# Antibody Fv replacements against a Thermotogae DUF1858 domain-containing protein

The target is a DUF1858 domain-containing protein from Thermotogae.

Target sequence: MIEKITGQMALKQIIEMHSDLGEALSKMGFDTCCSKMSTLEDACKDKGKNLQLVLEKLNQIVDQLNLIESIEEKFKEKI

Starting Fv, numbered sequentially along each chain: VH: QVQLVQSGAEVKKPGSSVKVSCKASGGTFSNYALHWVRQAPGQGLEWIGRIYPSDGDTNYNQKFKGRATITADKSTSTAYMELSSLRSEDTAVYYCARTLHPGGGAIKYWGQGTLVTVSS VL: QIQLTQSPSSLSASVGDRVTITCSASSSVEYIYWYQQKPGKAPKAWIYYTYILASGVPSRFSGSGSGTDYTLTISSLQPEDFATYYCQQREYSPLTFGGGTKVEIK

Backbone model:
């Protein structure tokens, strides 16, 4: 299960949690190729992004990934 | 990023065999199901089978059982599909594909495809 | 084996139209998966687990259904949506695909 994302998490930490989160950050205009230890909150300030909206989008992805994990746990036998 | 790169196109005569390779990079290989799916010209998608490279467990579409053999080499992150006793109706693009989740689930990553042409 | 019957097999619609593609299973499944394929390209994962959009899929796409009857809907068709769409089940061996629905833009 992937944790909820907070503004205090470093961009590097978020990118490493799952590739879909890295893709989302890149599409929102964050620099993901030379990621720094800067927090999501600070990166939002630098890019003029609304932190709350960014958190909502990222945590919607987290919720979908966690739903997928719970569905796959129901299918214990592999085809 | 996960990538699946397949071997090149093949032209084969009826009665022969073909072995297509699929090299994975950019992610974990052994714990994900790797599927083989084919598509004849102008036709839909047909599942051949899959392997879990971690334990070599295979499951085949019964239509191909006895003719298709799927293997994997964990040390090179490469899977193989061999189809024997080729017929003209085996002419198709052959895809390898990996699932989204280690437990199975939706197929997310697809190779570029390998055209196998069977003609006399 | 579970047969997946897609309807229609092809359609032609105008930009901005609402398009609905159906997938009927010969027996009940819990989830259906959708793939988009353009000519000469490998299929792309499009909708997982009936209703979860794959990364990068526009929000005009949605999936729904349960049991034997499933749909993919495009709320406002765009020119880049020209493709063939396949449904798929993975709950019973052999893994099976629907016959495909080709979407053409008028």

All structures and binding outcomes here are computed predictions, not measurements.

Step 1. Carrying heavy-chain R50→D / light-chain E91→M, the binder forms a far weaker predicted interaction than the starting design, which remains the incumbent. Originally, R50 packs against target I79 and hydrogen-bonds to its backbone, while E91 rests on target F75. The variant cannot be placed reliably, so its contacts are unknown, but aspartate could not donate the arginine's hydrogen bond.

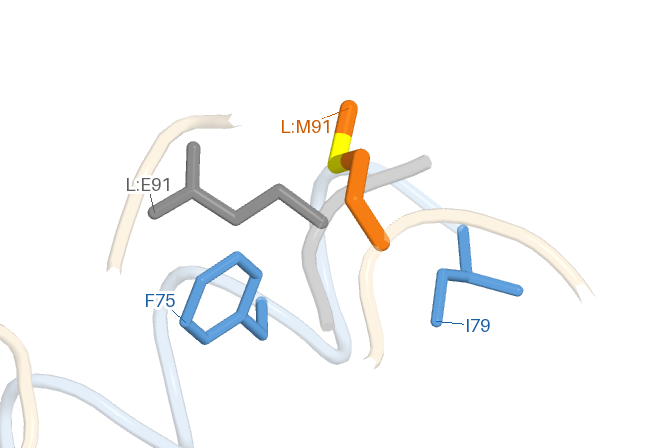
Light-chain E91→M, with the old side chain in gray, the new one in orange, and target F75 and I79 in blue. Here and below, any dashes link polar atoms that lie close in one sampled model; only those that persist from model to model count as bonds in the text.

Step 2. Following heavy-chain H101→L / light-chain S55→Y / light-chain R90→L, the binder is predicted to bind more strongly and becomes the incumbent. L101 trades a hydrogen bond to target E69 for packing against I68 and E69. Y55 lies against target A24 and I61, where serine only grazed the surface, and L90 gives up a salt bridge to target E72. Heavy-chain L100 also engages target H18 and L65. Added nonpolar packing plausibly outweighs the lost polar contacts, though no replacement is isolated.

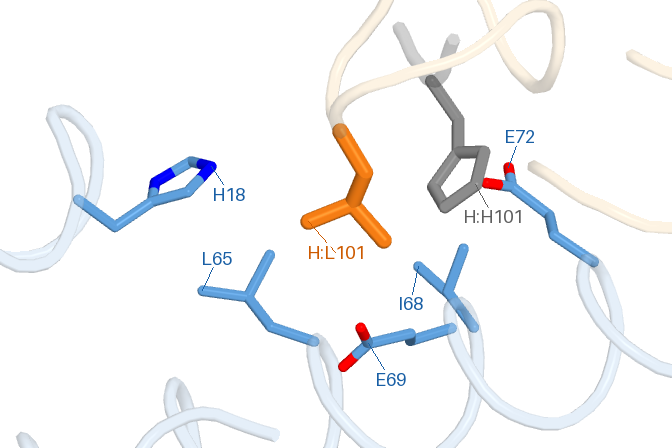
Heavy-chain H101→L with target H18, L65, I68, E69 and E72.

Step 3. Given heavy-chain G105→I / light-chain S93→N, the binder is expected to bind better, and both replacements are carried forward. Glycine only brushed target E72, whereas I105 makes a backbone hydrogen bond to it and packs against E72, F75 and K76. N93 has no stable contact, so the isoleucine is the likelier contributor. The gain comes despite heavy-chain R50 releasing target I79.

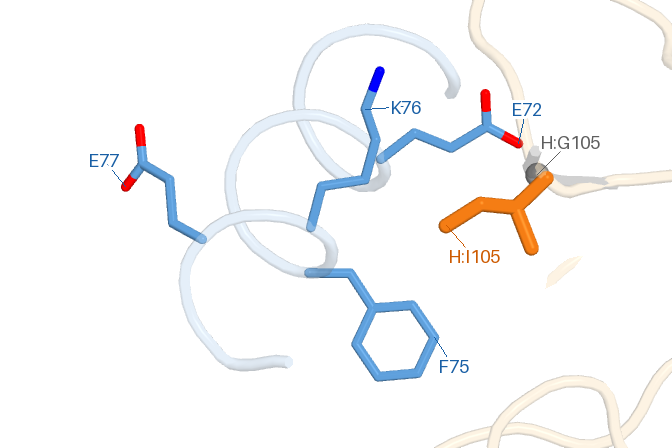
Heavy-chain G105→I with target E72, F75, K76 and E77.

Step 4. With heavy-chain G104→S / light-chain E91→Y, the modelled interaction is far weaker than the incumbent's. S104 gains a hydrogen bond to target E72, but neighbouring heavy-chain I105 loses its hold on target E72 and K76. Y91 only skims target F75, against which glutamate packed. Either disturbance could account for the decline.

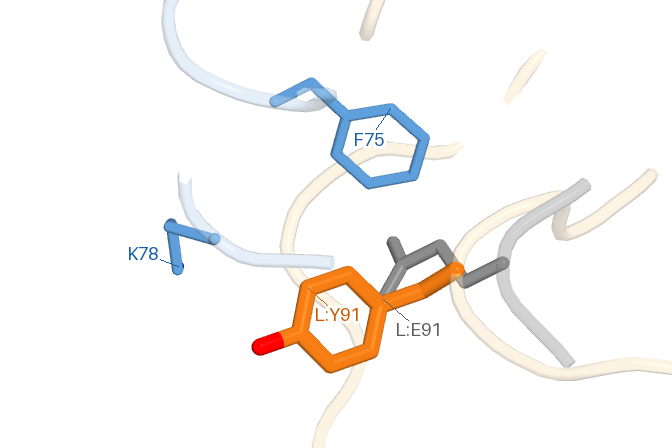
Light-chain E91→Y with target F75 and K78.

Step 5. After heavy-chain Y32→R / G103→F / I105→G, predicted binding is weaker. R32 scarcely reaches target H18, and F103 loses the glycine's backbone hydrogen bond to target K76. G105 keeps its backbone bond to target E72 but has no side chain to pack there. Salt bridges to target D20 and K78 also disappear, leaving several possible causes.

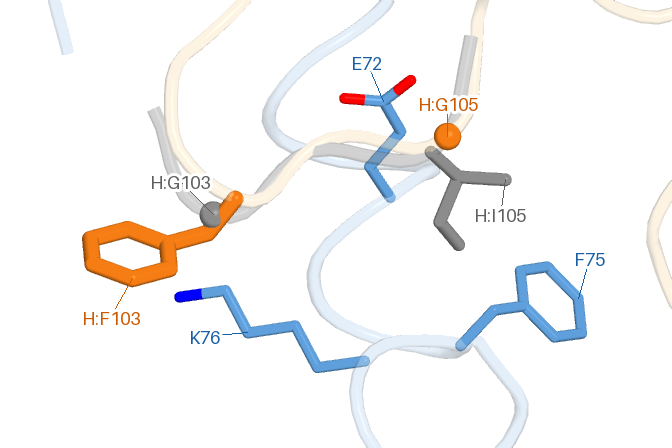
Heavy-chain I105→G / G103→F with target E72, F75 and K76.

Step 6. If the binder is given light-chain I52→R, it is expected to bind worse. Isoleucine sits against target Q64, L67 and I68, while arginine retains only L67. This largely nonpolar helical patch appears to suit a compact, branched side chain better than a long, charged one.

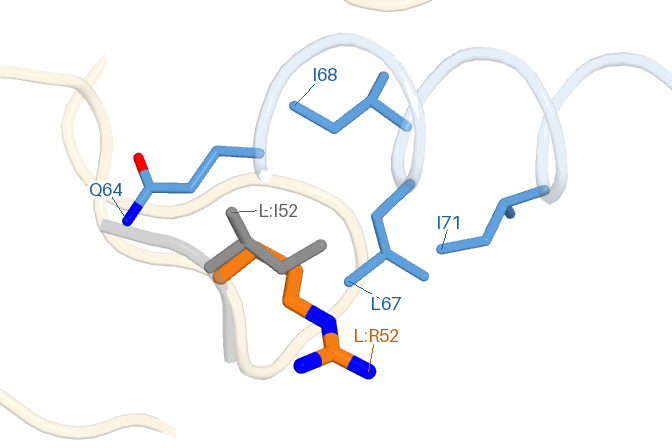
Light-chain I52→R with target Q64, L67, I68 and I71.

Step 7. Carrying heavy-chain G104→H / light-chain Y55→H, the binder has a far weaker computed interaction than the incumbent. H104 adds packing and hydrogen bonds to target E72 and E73, but its loop neighbours lose contacts with target F75 and K76. H55 keeps target I61 while dropping E23 and A24. As in step 4, new bonds at position 104 accompany poorer packing next door, although the smaller ring at 55 may share responsibility.

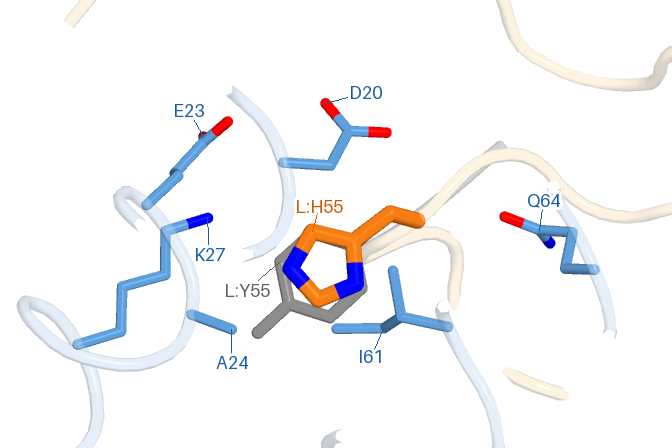
Light-chain Y55→H with target E23, A24, K27 and I61.

Step 8. Following heavy-chain A33→S / I105→G, the binder is predicted to bind more weakly. Position 33 has no stable target contact before or after. G105 merely grazes target E72, giving up the isoleucine's packing and backbone hydrogen bond, and heavy-chain G103 loses its bond to target K76. This points to the value of I105, although an indirect effect of S33 remains possible.

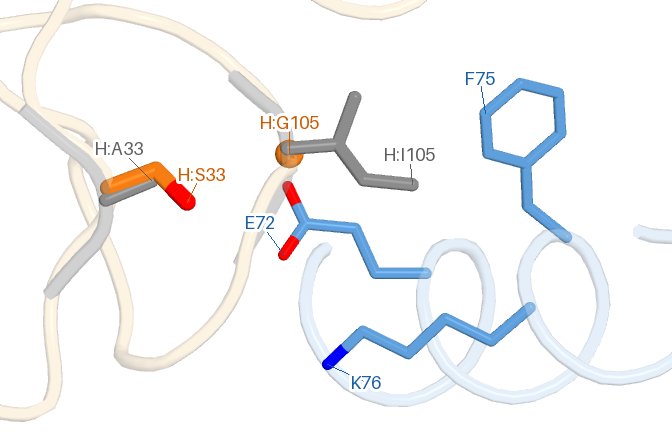
Heavy-chain I105→G / A33→S with target E72, F75 and K76.

Step 9. Given heavy-chain L100→Y, the binder is expected to bind worse. Tyrosine retains packing against target H18, L65 and I68 and adds a hydrogen bond to D20. However, the backbone bond to target H18 is lost, as is the salt bridge between heavy-chain K108 and target D20. The larger side chain seems to displace more useful contacts than it creates.

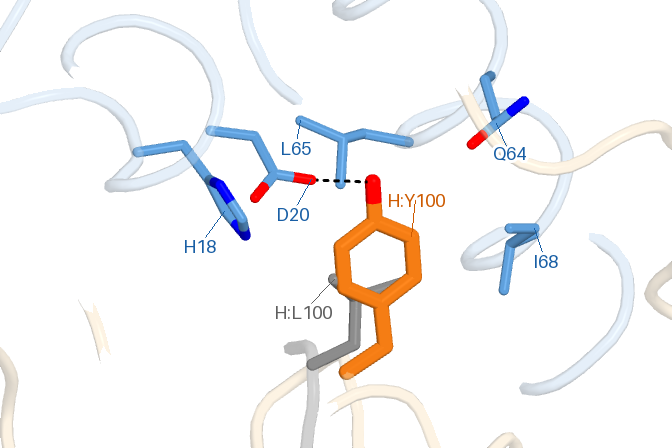
Heavy-chain L100→Y with target H18, D20, L65 and I68.

Step 10. With light-chain L95→G, the predicted interaction is stronger, and this design becomes the incumbent. Leucine made no stable target contact, and glycine hardly reaches target I79. The benefit appears indirect: heavy-chain W47 and R50 now pack against I79, and R50 regains its hydrogen bond to that residue's backbone. Removing the side chain may make room for the target's terminal residue, outweighing lost contacts with target K76 and a salt bridge to K78.

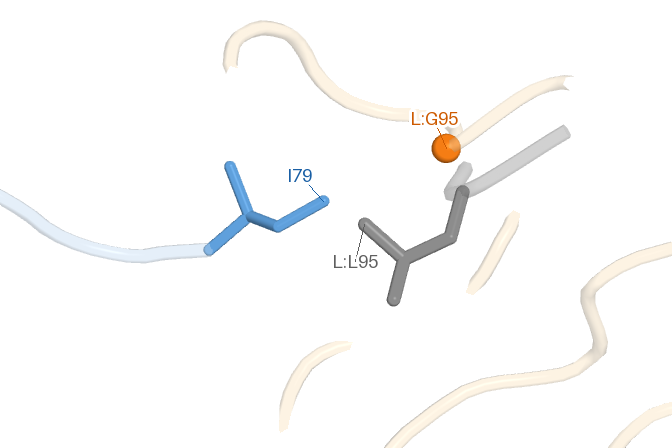
Light-chain L95→G with target I79.

Step 11. After heavy-chain R50→L / light-chain Y55→I, modelled binding is weaker. The leucine side chain cannot hydrogen-bond to target I79 and makes only marginal contact with it. I55 keeps target A24 and I61 and adds D20, but loses E23 and K27. Heavy-chain I105 also loses packing against target E72 and F75, so the cost cannot be assigned to one site.

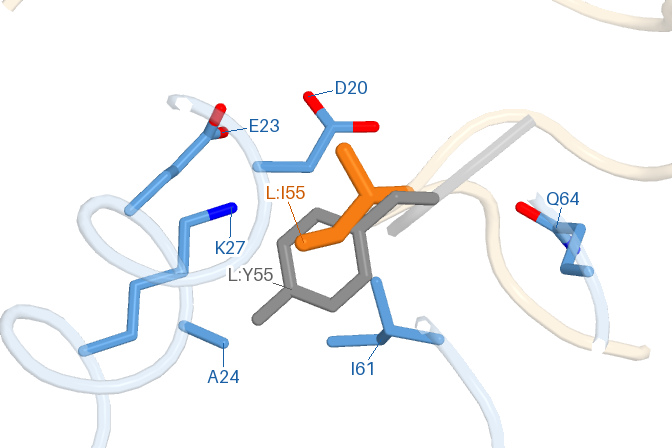
Light-chain Y55→I with target D20, E23, A24, K27 and I61.

Step 12. If the binder receives light-chain L90→W, it is predicted to bind worse. Both side chains pack against target I79, but with tryptophan present, heavy-chain W47 and R50 no longer do. Heavy-chain G103 also loses its backbone bond to target K78. The bulky ring probably crowds the space around the end of the target chain.

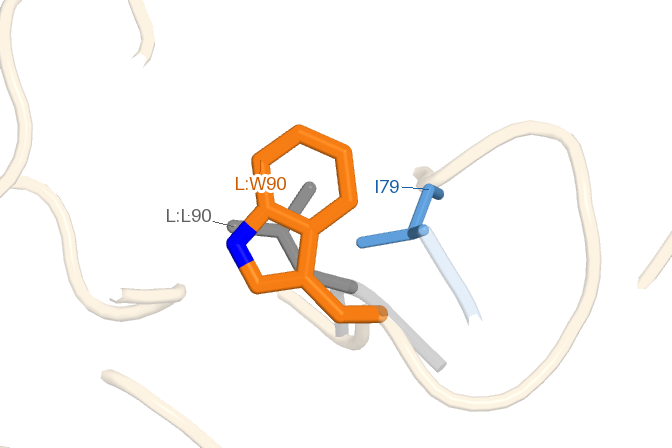
Light-chain L90→W with target I79.

Step 13. Carrying heavy-chain I105→K / light-chain I52→V / light-chain Y92→V, the binder forms a weaker computed interaction than the incumbent. K105 keeps the backbone bond to target E72 and bonds to the backbone of E77, but forfeits packing against E72, F75 and K78. The shorter V52 loses target Q64, while position 92 only brushes target I79 either way. Reduced packing is the likely cost.

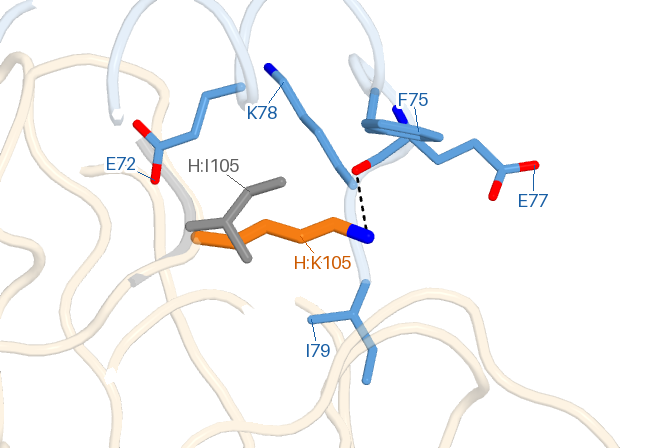
Heavy-chain I105→K with target E72, F75, E77 and K78.

Step 14. Following heavy-chain R50→Y / heavy-chain Y109→L / light-chain Y55→F, the binder is predicted to bind more weakly. Y50 has none of the arginine's hold on target I79, and L109 loses the tyrosine's hydrogen bond to target D20. F55 preserves packing against target E23, A24, K27 and I61, which makes the heavy-chain replacements the more probable cause.

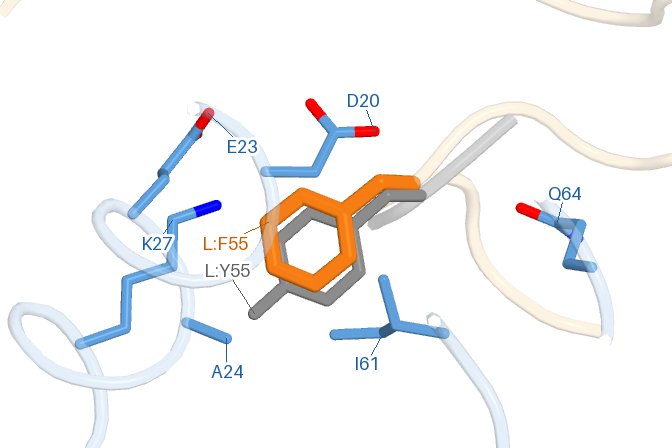
Light-chain Y55→F with target E23, A24, K27 and I61.

Step 15. Given heavy-chain G104→A / heavy-chain I105→G / light-chain E91→L, the binder is expected to bind worse. A104 gains contact with target E77, but G105 loses the backbone bond to target E72 and the packing against E72, F75 and K78. L91 no longer rests on target F75 either. Withdrawing both side chains from this aromatic residue plausibly contributes to the decline.

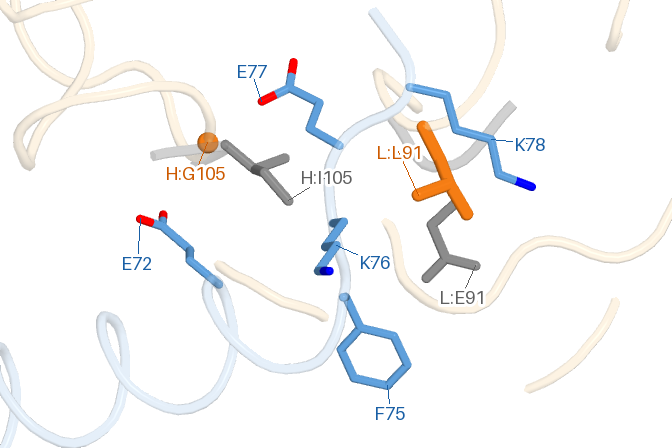
Heavy-chain I105→G / light-chain E91→L with target E72, F75, E77 and K78.

The best design is the incumbent from step 10, carrying heavy-chain H101→L / G105→I and light-chain S55→Y / R90→L / S93→N / L95→G. Its predicted binding is far better than that of the start, with moderate confidence in the modelled interface.

Final sequence: VH: QVQLVQSGAEVKKPGSSVKVSCKASGGTFSNYALHWVRQAPGQGLEWIGRIYPSDGDTNYNQKFKGRATITADKSTSTAYMELSSLRSEDTAVYYCARTLLPGGIAIKYWGQGTLVTVSS VL: QIQLTQSPSSLSASVGDRVTITCSASSSVEYIYWYQQKPGKAPKAWIYYTYILAYGVPSRFSGSGSGTDYTLTISSLQPEDFATYYCQQLEYNPGTFGGGTKVEIK

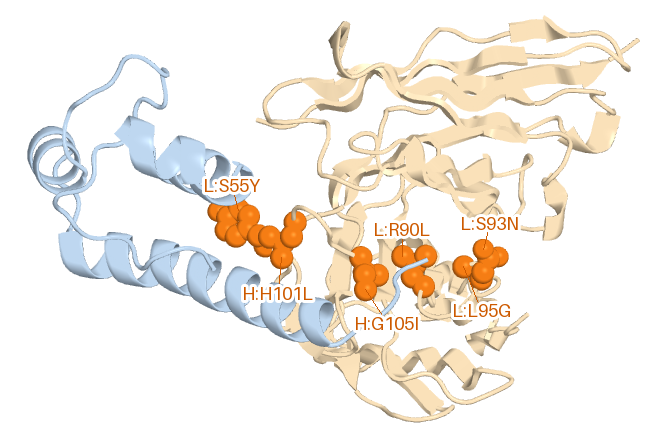
The final complex, with the target in pale blue, the binder in pale orange, and side chains that differ from the start as orange spheres.

Against this target, the predictions favor close packing along the helix from I61 to E72 and the tail ending at I79. Aliphatic side chains suit the third heavy-chain loop: L100 and L101 against target L65, I68 and E69, and I105 against target E72, F75 and K78. Light-chain I52 suits the patch around target L67, and light-chain 55 appears to need a tyrosine-sized ring to span target E23, A24, K27 and I61. Light-chain Y31 and Y49, never varied, cover target I71 and its neighbours, while light-chain E91 rests on target F75.

At target I79, the predictions favor heavy-chain R50 as a hydrogen-bond donor beside W47, with light-chain L90 and G95 leaving room. Heavy-chain Y109 supplies another hydrogen bond, to target D20. The predictions disfavor aromatic bulk at heavy-chain 100 and light-chain 90, and arginine at light-chain 52. Replacing heavy-chain R50, G103, G104 or I105 also fares poorly, though each is tested only in combination. In these models, a new hydrogen bond does not compensate for disrupting the contacts around it.